User: What surface of the target would this nanobody cover? The target is a transcriptional regulator of the TetR family from Actinomycetes, possibly one domain of it, and I have both sequences.
Target sequence: MTPGRRGLQPRKQPRQARAELTKQRILTAAAHVFAEYGYAAGTTNRIAERARISIGSLYQYYPNKDAILAELLIRHLAREGA
Starting nanobody sequence: QVQLQESGGGLVQPGGSLRLSCAASGSAIRFPATGWYRQDPGKGRELVALIYEDGTTYYAGSVKGRFTISRDNAKNTVYLEMSSLKPEDTAVYYCNALRFLRGGGFRTFWGQGTQVTVSS

Computed backbone of the complex, before any changes:
């Protein structure tokens, strides 16, 4: 009988891939928040709530909503090929 | 529909200054962000500066301290004041405005561009 080893070898998870998924969640949530509330009332708290992350986690990626909007625009520009 | 018209480009020597203007017309109201982008031949467009609805600004690192974006709401016009110009600033400069759409998307509106050339 093989010993009861549980196969708990750590799976390597690329931190870049997880971080990118989290950034995308924030950006998607922000676009919805800005559309629903307007930019002035589209707070980072509302963005974090919609993205289902803590406000502290959001700030690890973006210091404020202006930075979030700038990233939205930069990514949109890359998709337009302009 | 929203229309953006850039002006103020031209030929200038290194170290010189230019002021670009972007006049908005049509059904335009306030935009969450309006800004300037630039494009070298054969490259994609680069964000240069943004001015947000509340008047705060954002600058690309390559232009911070040399360029100033501002807005005159009465004239529906956004300006880019460029100083200490370098040959690397040579590009077509585009104005862009953003509007959010229901359902979580957004749409951007582009002007036709104005050429800035920094050369001896």
């Amino acid at each position: 009988m093989t010993p009861g080893r549980r196969g708990l070898q750590p799976r390597k998870q690329p931190r870049q891939a997880r971080a990118e998924l989290t950034k995308q969640r924030i950006l998607t949530a922000a676009a919805h928040v800005f559309a629903e509330y307007g930019y002035a009332a589209g707070t980072t708290n509302r963005i974090a709530e919609r993205a289902r992350i803590s406000i502290g986690s959001l700030y690890q990626y973006y210091p404020n909503k202006d930075a979030i909007l700038a990233e939205l625009l930069i990514r949109h520009l890359a998709r337009e090929g302009a | 529909q929203v229309q953006l018209q850039e002006s103020g480009g031209g030929l200038v020597q290194p170290g010189g200054s230019l002021r670009l203007s972007c006049a908005a017309s049509g059904s335009a109201i306030r935009f969450p962000a309006t800004g300037w982008y630039r494009q070298d031949p054969g490259k994609g467009r680069e964000l240069v500066a943004l001015i947000y609805e509340d008047g705060t600004t954002y600058y690309a690192g390559s232009v911070k301290g040399r360029f100033t974006i501002s807005r005159d709401n009465a004239k529906n016009t956004v300006y880019l004041e460029m100083s200490s110009l370098k040959p690397e600033d040579t590009a077509v400069y585009y104005c862009n405005a953003l509007r959010f759409l229901r359902g979580g998307g957004f749409r951007t509106f582009w002007g036709q561009g104005t050429q800035v050339t920094v050369s001896s």

Model: It covers a largely greasy face built from helices. One stretch offers Leu69, Ala70, Leu72, Leu73 and Leu77, with the polar residues Asp66, His76 and Glu80 among them. Another offers Phe34, Ala35 and Tyr39. On the binder, numbered straight along the chain, CDR2 residues Tyr52 and Thr56 hydrogen-bond at Asp66, while CDR3 supplies Leu98, Phe100 and Phe106 to the greasy part and Thr108 to His76. Everything here, contacts and effects alike, comes from a structure prediction model and may not hold for real binding.

User: The starting design is the incumbent, then. Before I put A33P with Y58L on the order sheet, tell me: does the pair hurt binding to the target?

Model: Yes, binding is predicted to suffer. In the incumbent, Ala33 in CDR1 only grazes the target's Leu69 and Leu73, and Tyr58 in CDR2 has no lasting contact. With both mutations the model can't place either new side chain with confidence, so the contacts don't explain the loss or say which mutation causes it. The incumbent stays.

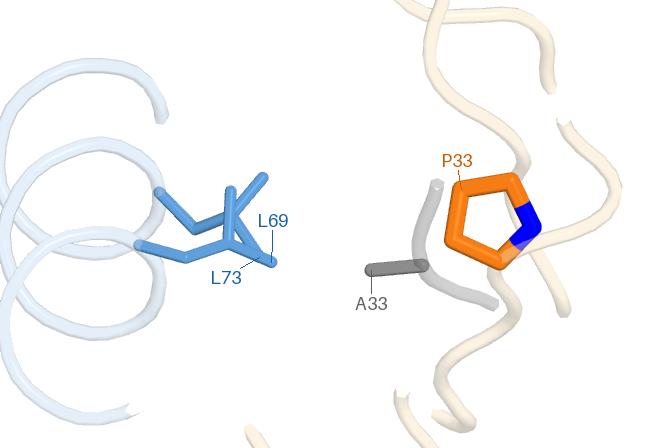
A33P beside the target's Leu69 and Leu73, with the old side chain in gray, the new one in orange and the target's residues in blue. The close-ups each come from a single predicted structure, whose polar contacts are dashed; the text follows the consensus of the predictions, so the two can differ.

User: True or false: relative to the incumbent, F106L would favor binding to the target.

Model: True, by the prediction. Phe106 in CDR3 lies against the target's Leu72 and His76, and Leu106 keeps both contacts with a smaller side chain. Nearby, Phe100 now reaches Leu72 and Thr108 reaches Leu77, although Arg45 loses its contacts with Ala82. A likely reason is that the smaller leucine lets its neighbors settle closer to the leucine-rich surface. This candidate becomes the incumbent.

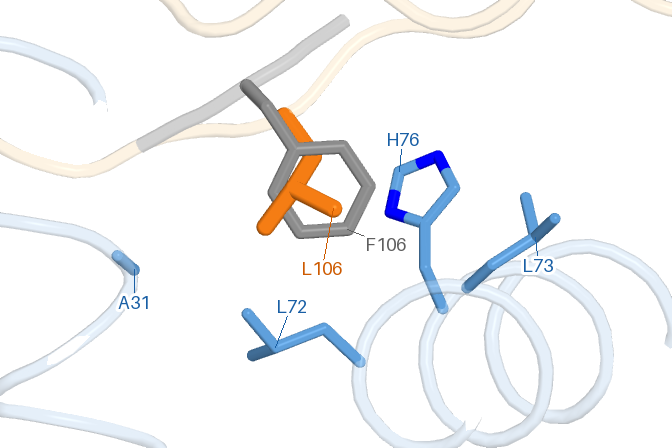
F106L with the target's Ala31, Leu72, Leu73 and His76.

User: How would Y52W together with G104E change the binder's engagement with the target?

Model: It is predicted to weaken engagement severely. The contacts at position 52 don't show why: Tyr52 touches Asp66 and Leu69 and hydrogen-bonds to the backbone of Asp66, while Trp52 touches those two plus Tyr39 and Ala70 and still hydrogen-bonds to Asp66. In CDR3, Gly104 brushes Ala31, His32 and Ala35, and Glu104 loses even that. Leu106 and Thr108 also lose contacts with Leu72 and Leu77. The glutamate may be at fault, but the pair can't settle it. The incumbent, with Leu106, stays.

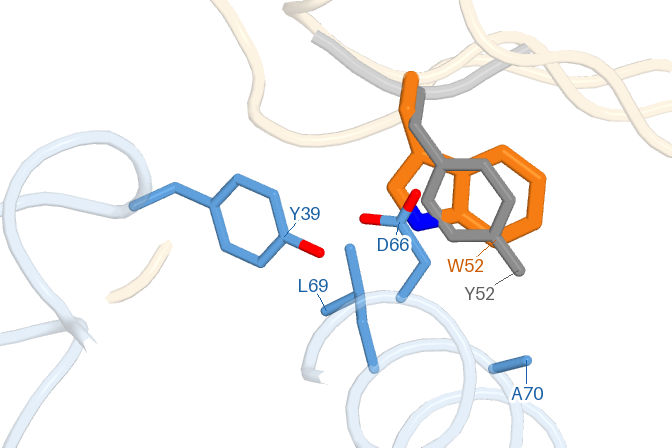
Y52W with the target's Tyr39, Asp66, Leu69 and Ala70.

User: Does Y52F make this binder a weaker binder of the target?

Model: Yes, weaker, according to the model. Phe52 still lies on Asp66 and Leu69 and adds Ala70, but without the tyrosine's hydroxyl it can't hydrogen-bond to the backbone of Asp66. That lost polar contact is the likeliest reason, since the aromatic ring and its packing remain. The incumbent keeps Tyr52.

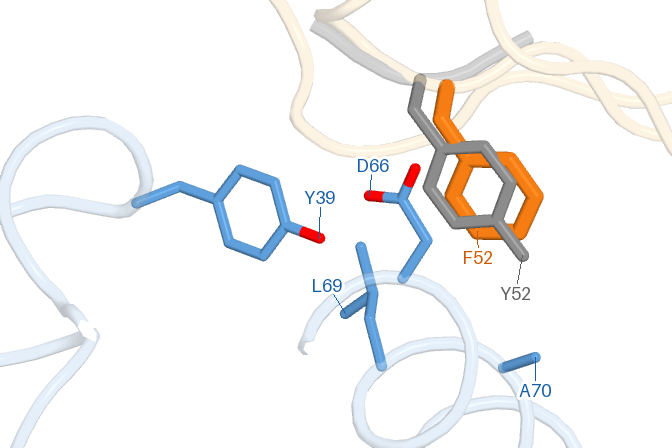
Y52F with the target's Tyr39, Asp66, Leu69 and Ala70.

User: Before I put R107S with T108S on the order sheet, tell me: does the pair hurt binding to the target?

Model: Yes, and the predicted loss is large. Arg107 makes only slight contact with His76, and so does Ser107. Thr108 packs against His76 and Leu77, whereas Ser108 hydrogen-bonds to His76 and Glu80 instead. Serine lacks threonine's methyl group, so lost greasy contact with Leu77 may matter more than the new polar bonds, though the two mutations aren't separated. The incumbent is unchanged.

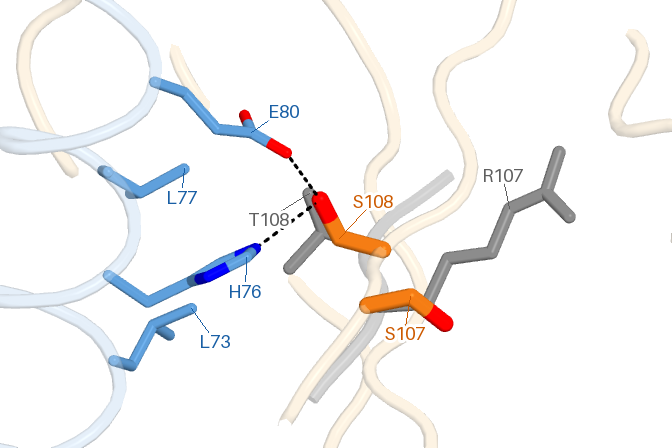
R107S and T108S with the target's Leu73, His76, Leu77 and Glu80.

User: True or false: relative to the incumbent, A33N with L106F would favor binding to the target.

Model: False; the pair is expected to disfavor binding strongly. L106F puts back the phenylalanine of the starting design, already predicted to be the poorer choice there. Ala33 has only a faint contact with Leu69, and asparagine would put a polar group near that greasy residue. Neither new side chain is placed with confidence, so how much each contributes stays open. The incumbent keeps Ala33 and Leu106.

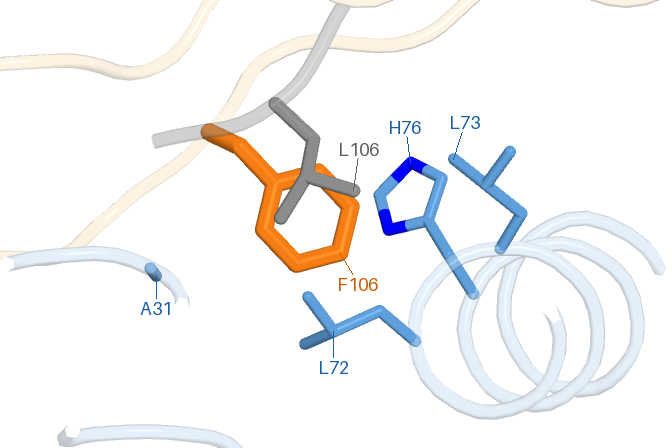
L106F with the target's Ala31, Leu72, Leu73 and His76.

User: How would A33L together with R102K change the binder's engagement with the target?

Model: It is predicted to strengthen engagement. Leu33 packs against Leu69 and Leu73, where Ala33 only skims Leu69. In CDR3, Arg102 has a marginal contact with Ala35 that Lys102 gives up, while the positive charge stays. The larger greasy side chain at 33 is the likelier source of the gain, but the pair was not split. Both mutations carry forward into the new incumbent.

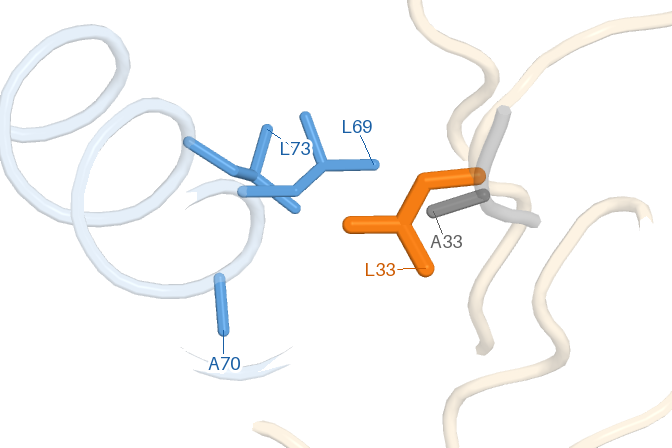
A33L with the target's Leu69, Ala70 and Leu73.

User: Does D54G with T56N make this binder a weaker binder of the target?

Model: No, a stronger one, the model predicts. Both positions are in CDR2 near the target's Asp66. Asp54 sets a second negative charge close to it, and Gly54 removes that charge. Thr56 has only a loose contact with Asp66, while Asn56 hydrogen-bonds to it. Less repulsion and a new polar bond would both suit an acidic residue, though their shares can't be told apart. The incumbent now carries Gly54 and Asn56 as well.

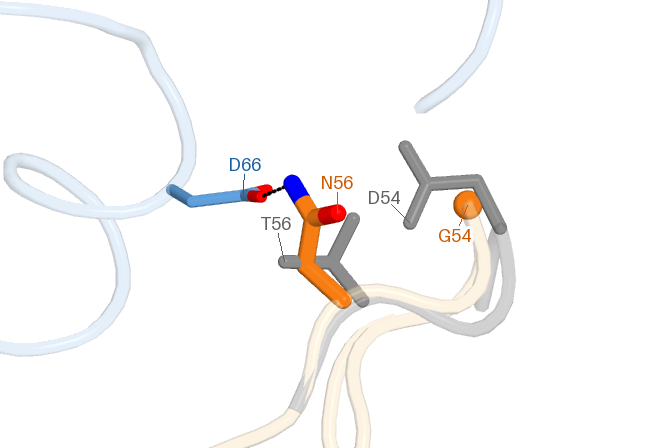
D54G and T56N with the target's Asp66.

User: Before I put N56T with L106F on the order sheet, tell me: does the pair hurt binding to the target?

Model: Yes, binding is predicted to suffer. Thr56 still hydrogen-bonds to Asp66, and Phe106 still packs on Leu72 and His76, so the direct contacts look intact. What goes is Phe100's contact with Leu72. The bulkier Phe106 may disturb that neighbor, which fits its poorer showing earlier, but N56T could contribute too. The incumbent holds.

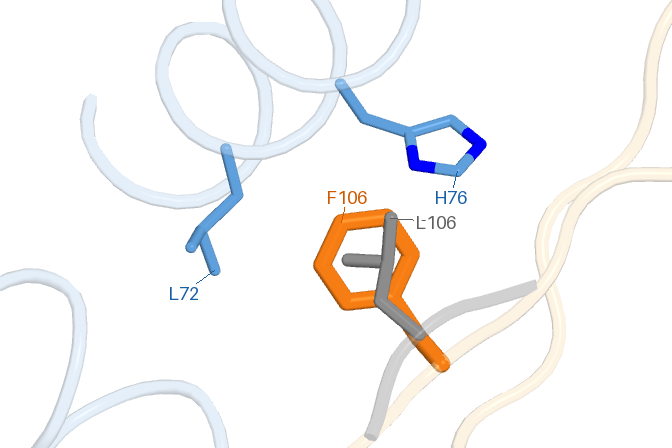
L106F with the target's Leu72 and His76.

User: True or false: relative to the incumbent, L33G with G104L would favor binding to the target.

Model: False; it would disfavor binding, by the prediction. Leu33 packs on Leu69 and Leu73, and Gly33, with no side chain to offer, keeps only a trace of contact with Leu69. Gly104 touches Ala31, His32 and Ala35 lightly, and Leu104 finds no lasting partner. Lost greasy contact at 33 is a reasonable explanation, with G104L as a possible accomplice. The incumbent keeps Leu33 and Gly104.

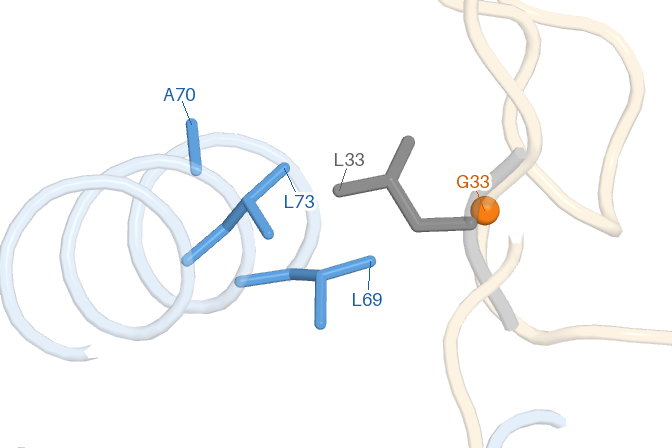
L33G with the target's Leu69, Ala70 and Leu73.

User: How would F100V together with R107Q change the binder's engagement with the target?

Model: It is predicted to leave engagement essentially unchanged. That is surprising from the contacts, because Phe100 packs on Ala31, Phe34, Ala35, Leu69 and Leu72, while the smaller Val100 keeps only Phe34 and Ala35. Gln107 touches His76 as lightly as Arg107 does. Nothing in the contacts shows what makes up for the loss at 100. With no gain, the incumbent stays.

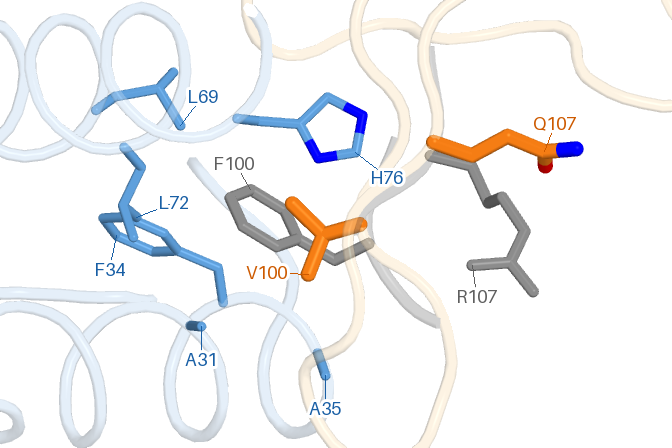
F100V and R107Q with the target's Ala31, Phe34, Ala35, Leu69, Leu72 and His76.

User: Does Y52S make this binder a weaker binder of the target?

Model: Yes, far weaker in the model's view. Tyr52 packs on Asp66 and Leu69 in the incumbent, and Ser52 has no steady contact at all. Leu98 also loses Leu69, though Asn56 now packs on Asp66. Serine keeps a hydroxyl but not the aromatic ring, so the missing bulk probably accounts for the drop. Tyr52 remains in the incumbent.

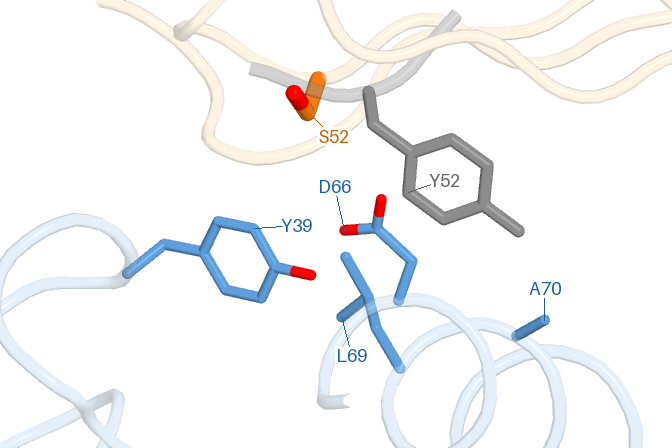
Y52S with the target's Tyr39, Asp66, Leu69 and Ala70.

User: Before I put F100Y with L101M on the order sheet, tell me: does the pair hurt binding to the target?

Model: Yes, the model expects weaker binding. Tyr100 keeps Phe34 and Ala35 and adds Tyr39, but gives up Ala31, Leu69 and Leu72. Met101 makes the same slight contact with Ala35 as Leu101. Val100 also loses those three contacts without a predicted penalty, so their loss alone isn't enough; tyrosine's polar hydroxyl in a greasy area may be the trouble, unless L101M is. The incumbent stays.

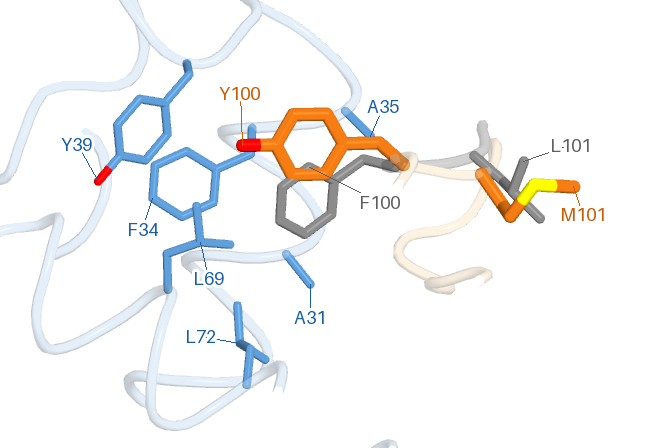
F100Y and L101M with the target's Ala31, Phe34, Ala35, Tyr39, Leu69 and Leu72.

User: True or false: relative to the incumbent, L106I would favor binding to the target.

Model: False; binding is predicted to be unaffected. Ile106 packs on Leu72 and His76 just as Leu106 does, and the two side chains are alike in size and greasiness. Phe100 loses its contact with Leu72, apparently at little cost. The incumbent keeps Leu106.

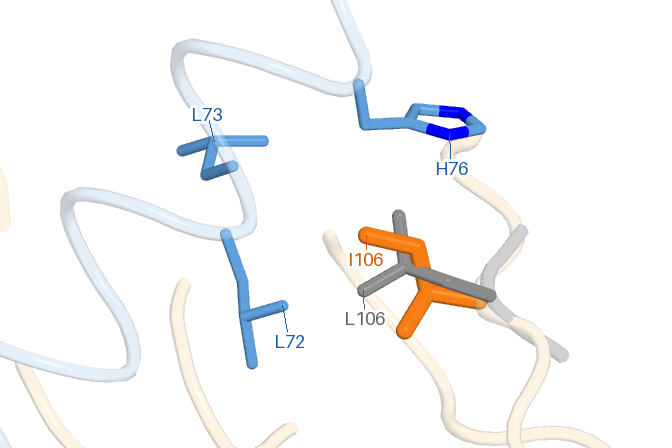
L106I with the target's Leu72, Leu73 and His76.

User: How would G103L together with R107Y change the binder's engagement with the target?

Model: It leaves predicted engagement about where it was. Gly103 sits lightly against His32, and Leu103 makes a hydrogen bond to His32 through its backbone. Tyr107 has the same faint contact with His76 as Arg107. The extra bond brings no visible benefit, and the contacts don't say why. The incumbent is retained.

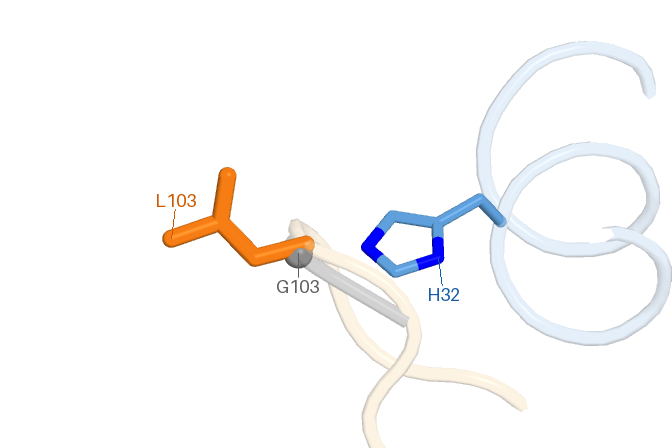
G103L with the target's His32.

User: Does L33Y with E53V make this binder a weaker binder of the target?

Model: Yes, much weaker, by the prediction. Yet Tyr33 packs on Leu69 and Leu73 as Leu33 does, and Val53 packs on Tyr39 as Glu53 does. The contacts therefore leave the drop unexplained, and the pair doesn't reveal which mutation matters. The incumbent keeps Leu33 and Glu53.

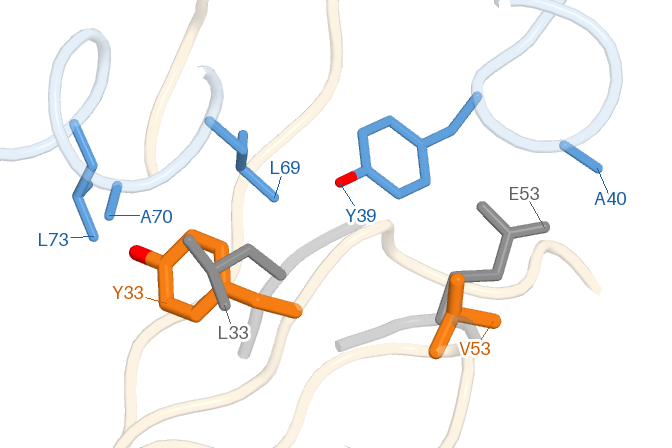
L33Y and E53V with the target's Tyr39, Ala40, Leu69, Ala70 and Leu73.

User: Which design comes out on top, and what does this target want from a binder?

Model: The overall best is the incumbent with A33L, D54G, T56N, R102K and F106L, predicted to be far better than the starting design.
Final nanobody sequence: QVQLQESGGGLVQPGGSLRLSCAASGSAIRFPLTGWYRQDPGKGRELVALIYEGGNTYYAGSVKGRFTISRDNAKNTVYLEMSSLKPEDTAVYYCNALRFLKGGGLRTFWGQGTQVTVSS

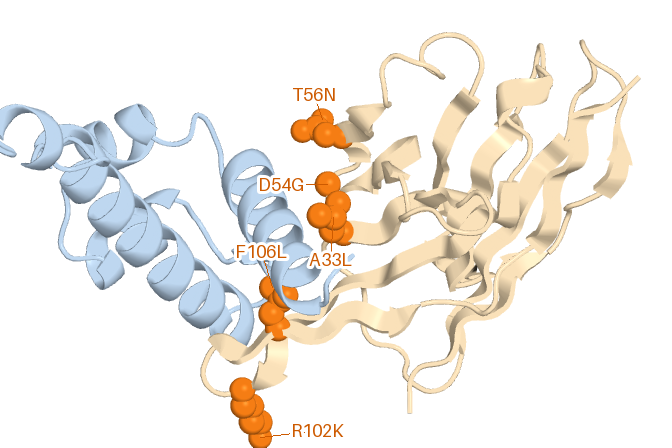
The whole final complex, with the target in pale blue, the binder in pale orange and the side chains that differ from the start as orange spheres.

User: And the lessons, position by position?

Model: The predictions favor greasy side chains of moderate size against the leucine-rich surface. At 106, leucine beats phenylalanine, and isoleucine does as well as leucine. At 33, leucine looks best, while proline, asparagine, glycine and tyrosine all appear in losing pairs, so the blame on each is provisional.

Position 52 gives the clearest lesson, and it favors tyrosine. Removing only the hydroxyl costs predicted binding, and removing the ring costs far more. Tryptophan also loses, but alongside G104E. The hydrogen bond from Tyr52 is absent from the final model, so the hydroxyl's role is less certain than the ring's.

Near Asp66, the predictions favor avoiding another negative charge and offering a hydrogen-bonding side chain, as Gly54 and Asn56 do together. At 100, phenylalanine or valine seems acceptable and tyrosine doubtful. Thr108 looks worth keeping for its contacts with His76 and Glu80, though its replacement by serine was only seen alongside R107S. Position 107 seems tolerant of glutamine or tyrosine.

Finally, counting contacts is not enough: several candidates gain or keep them and are still predicted to bind worse.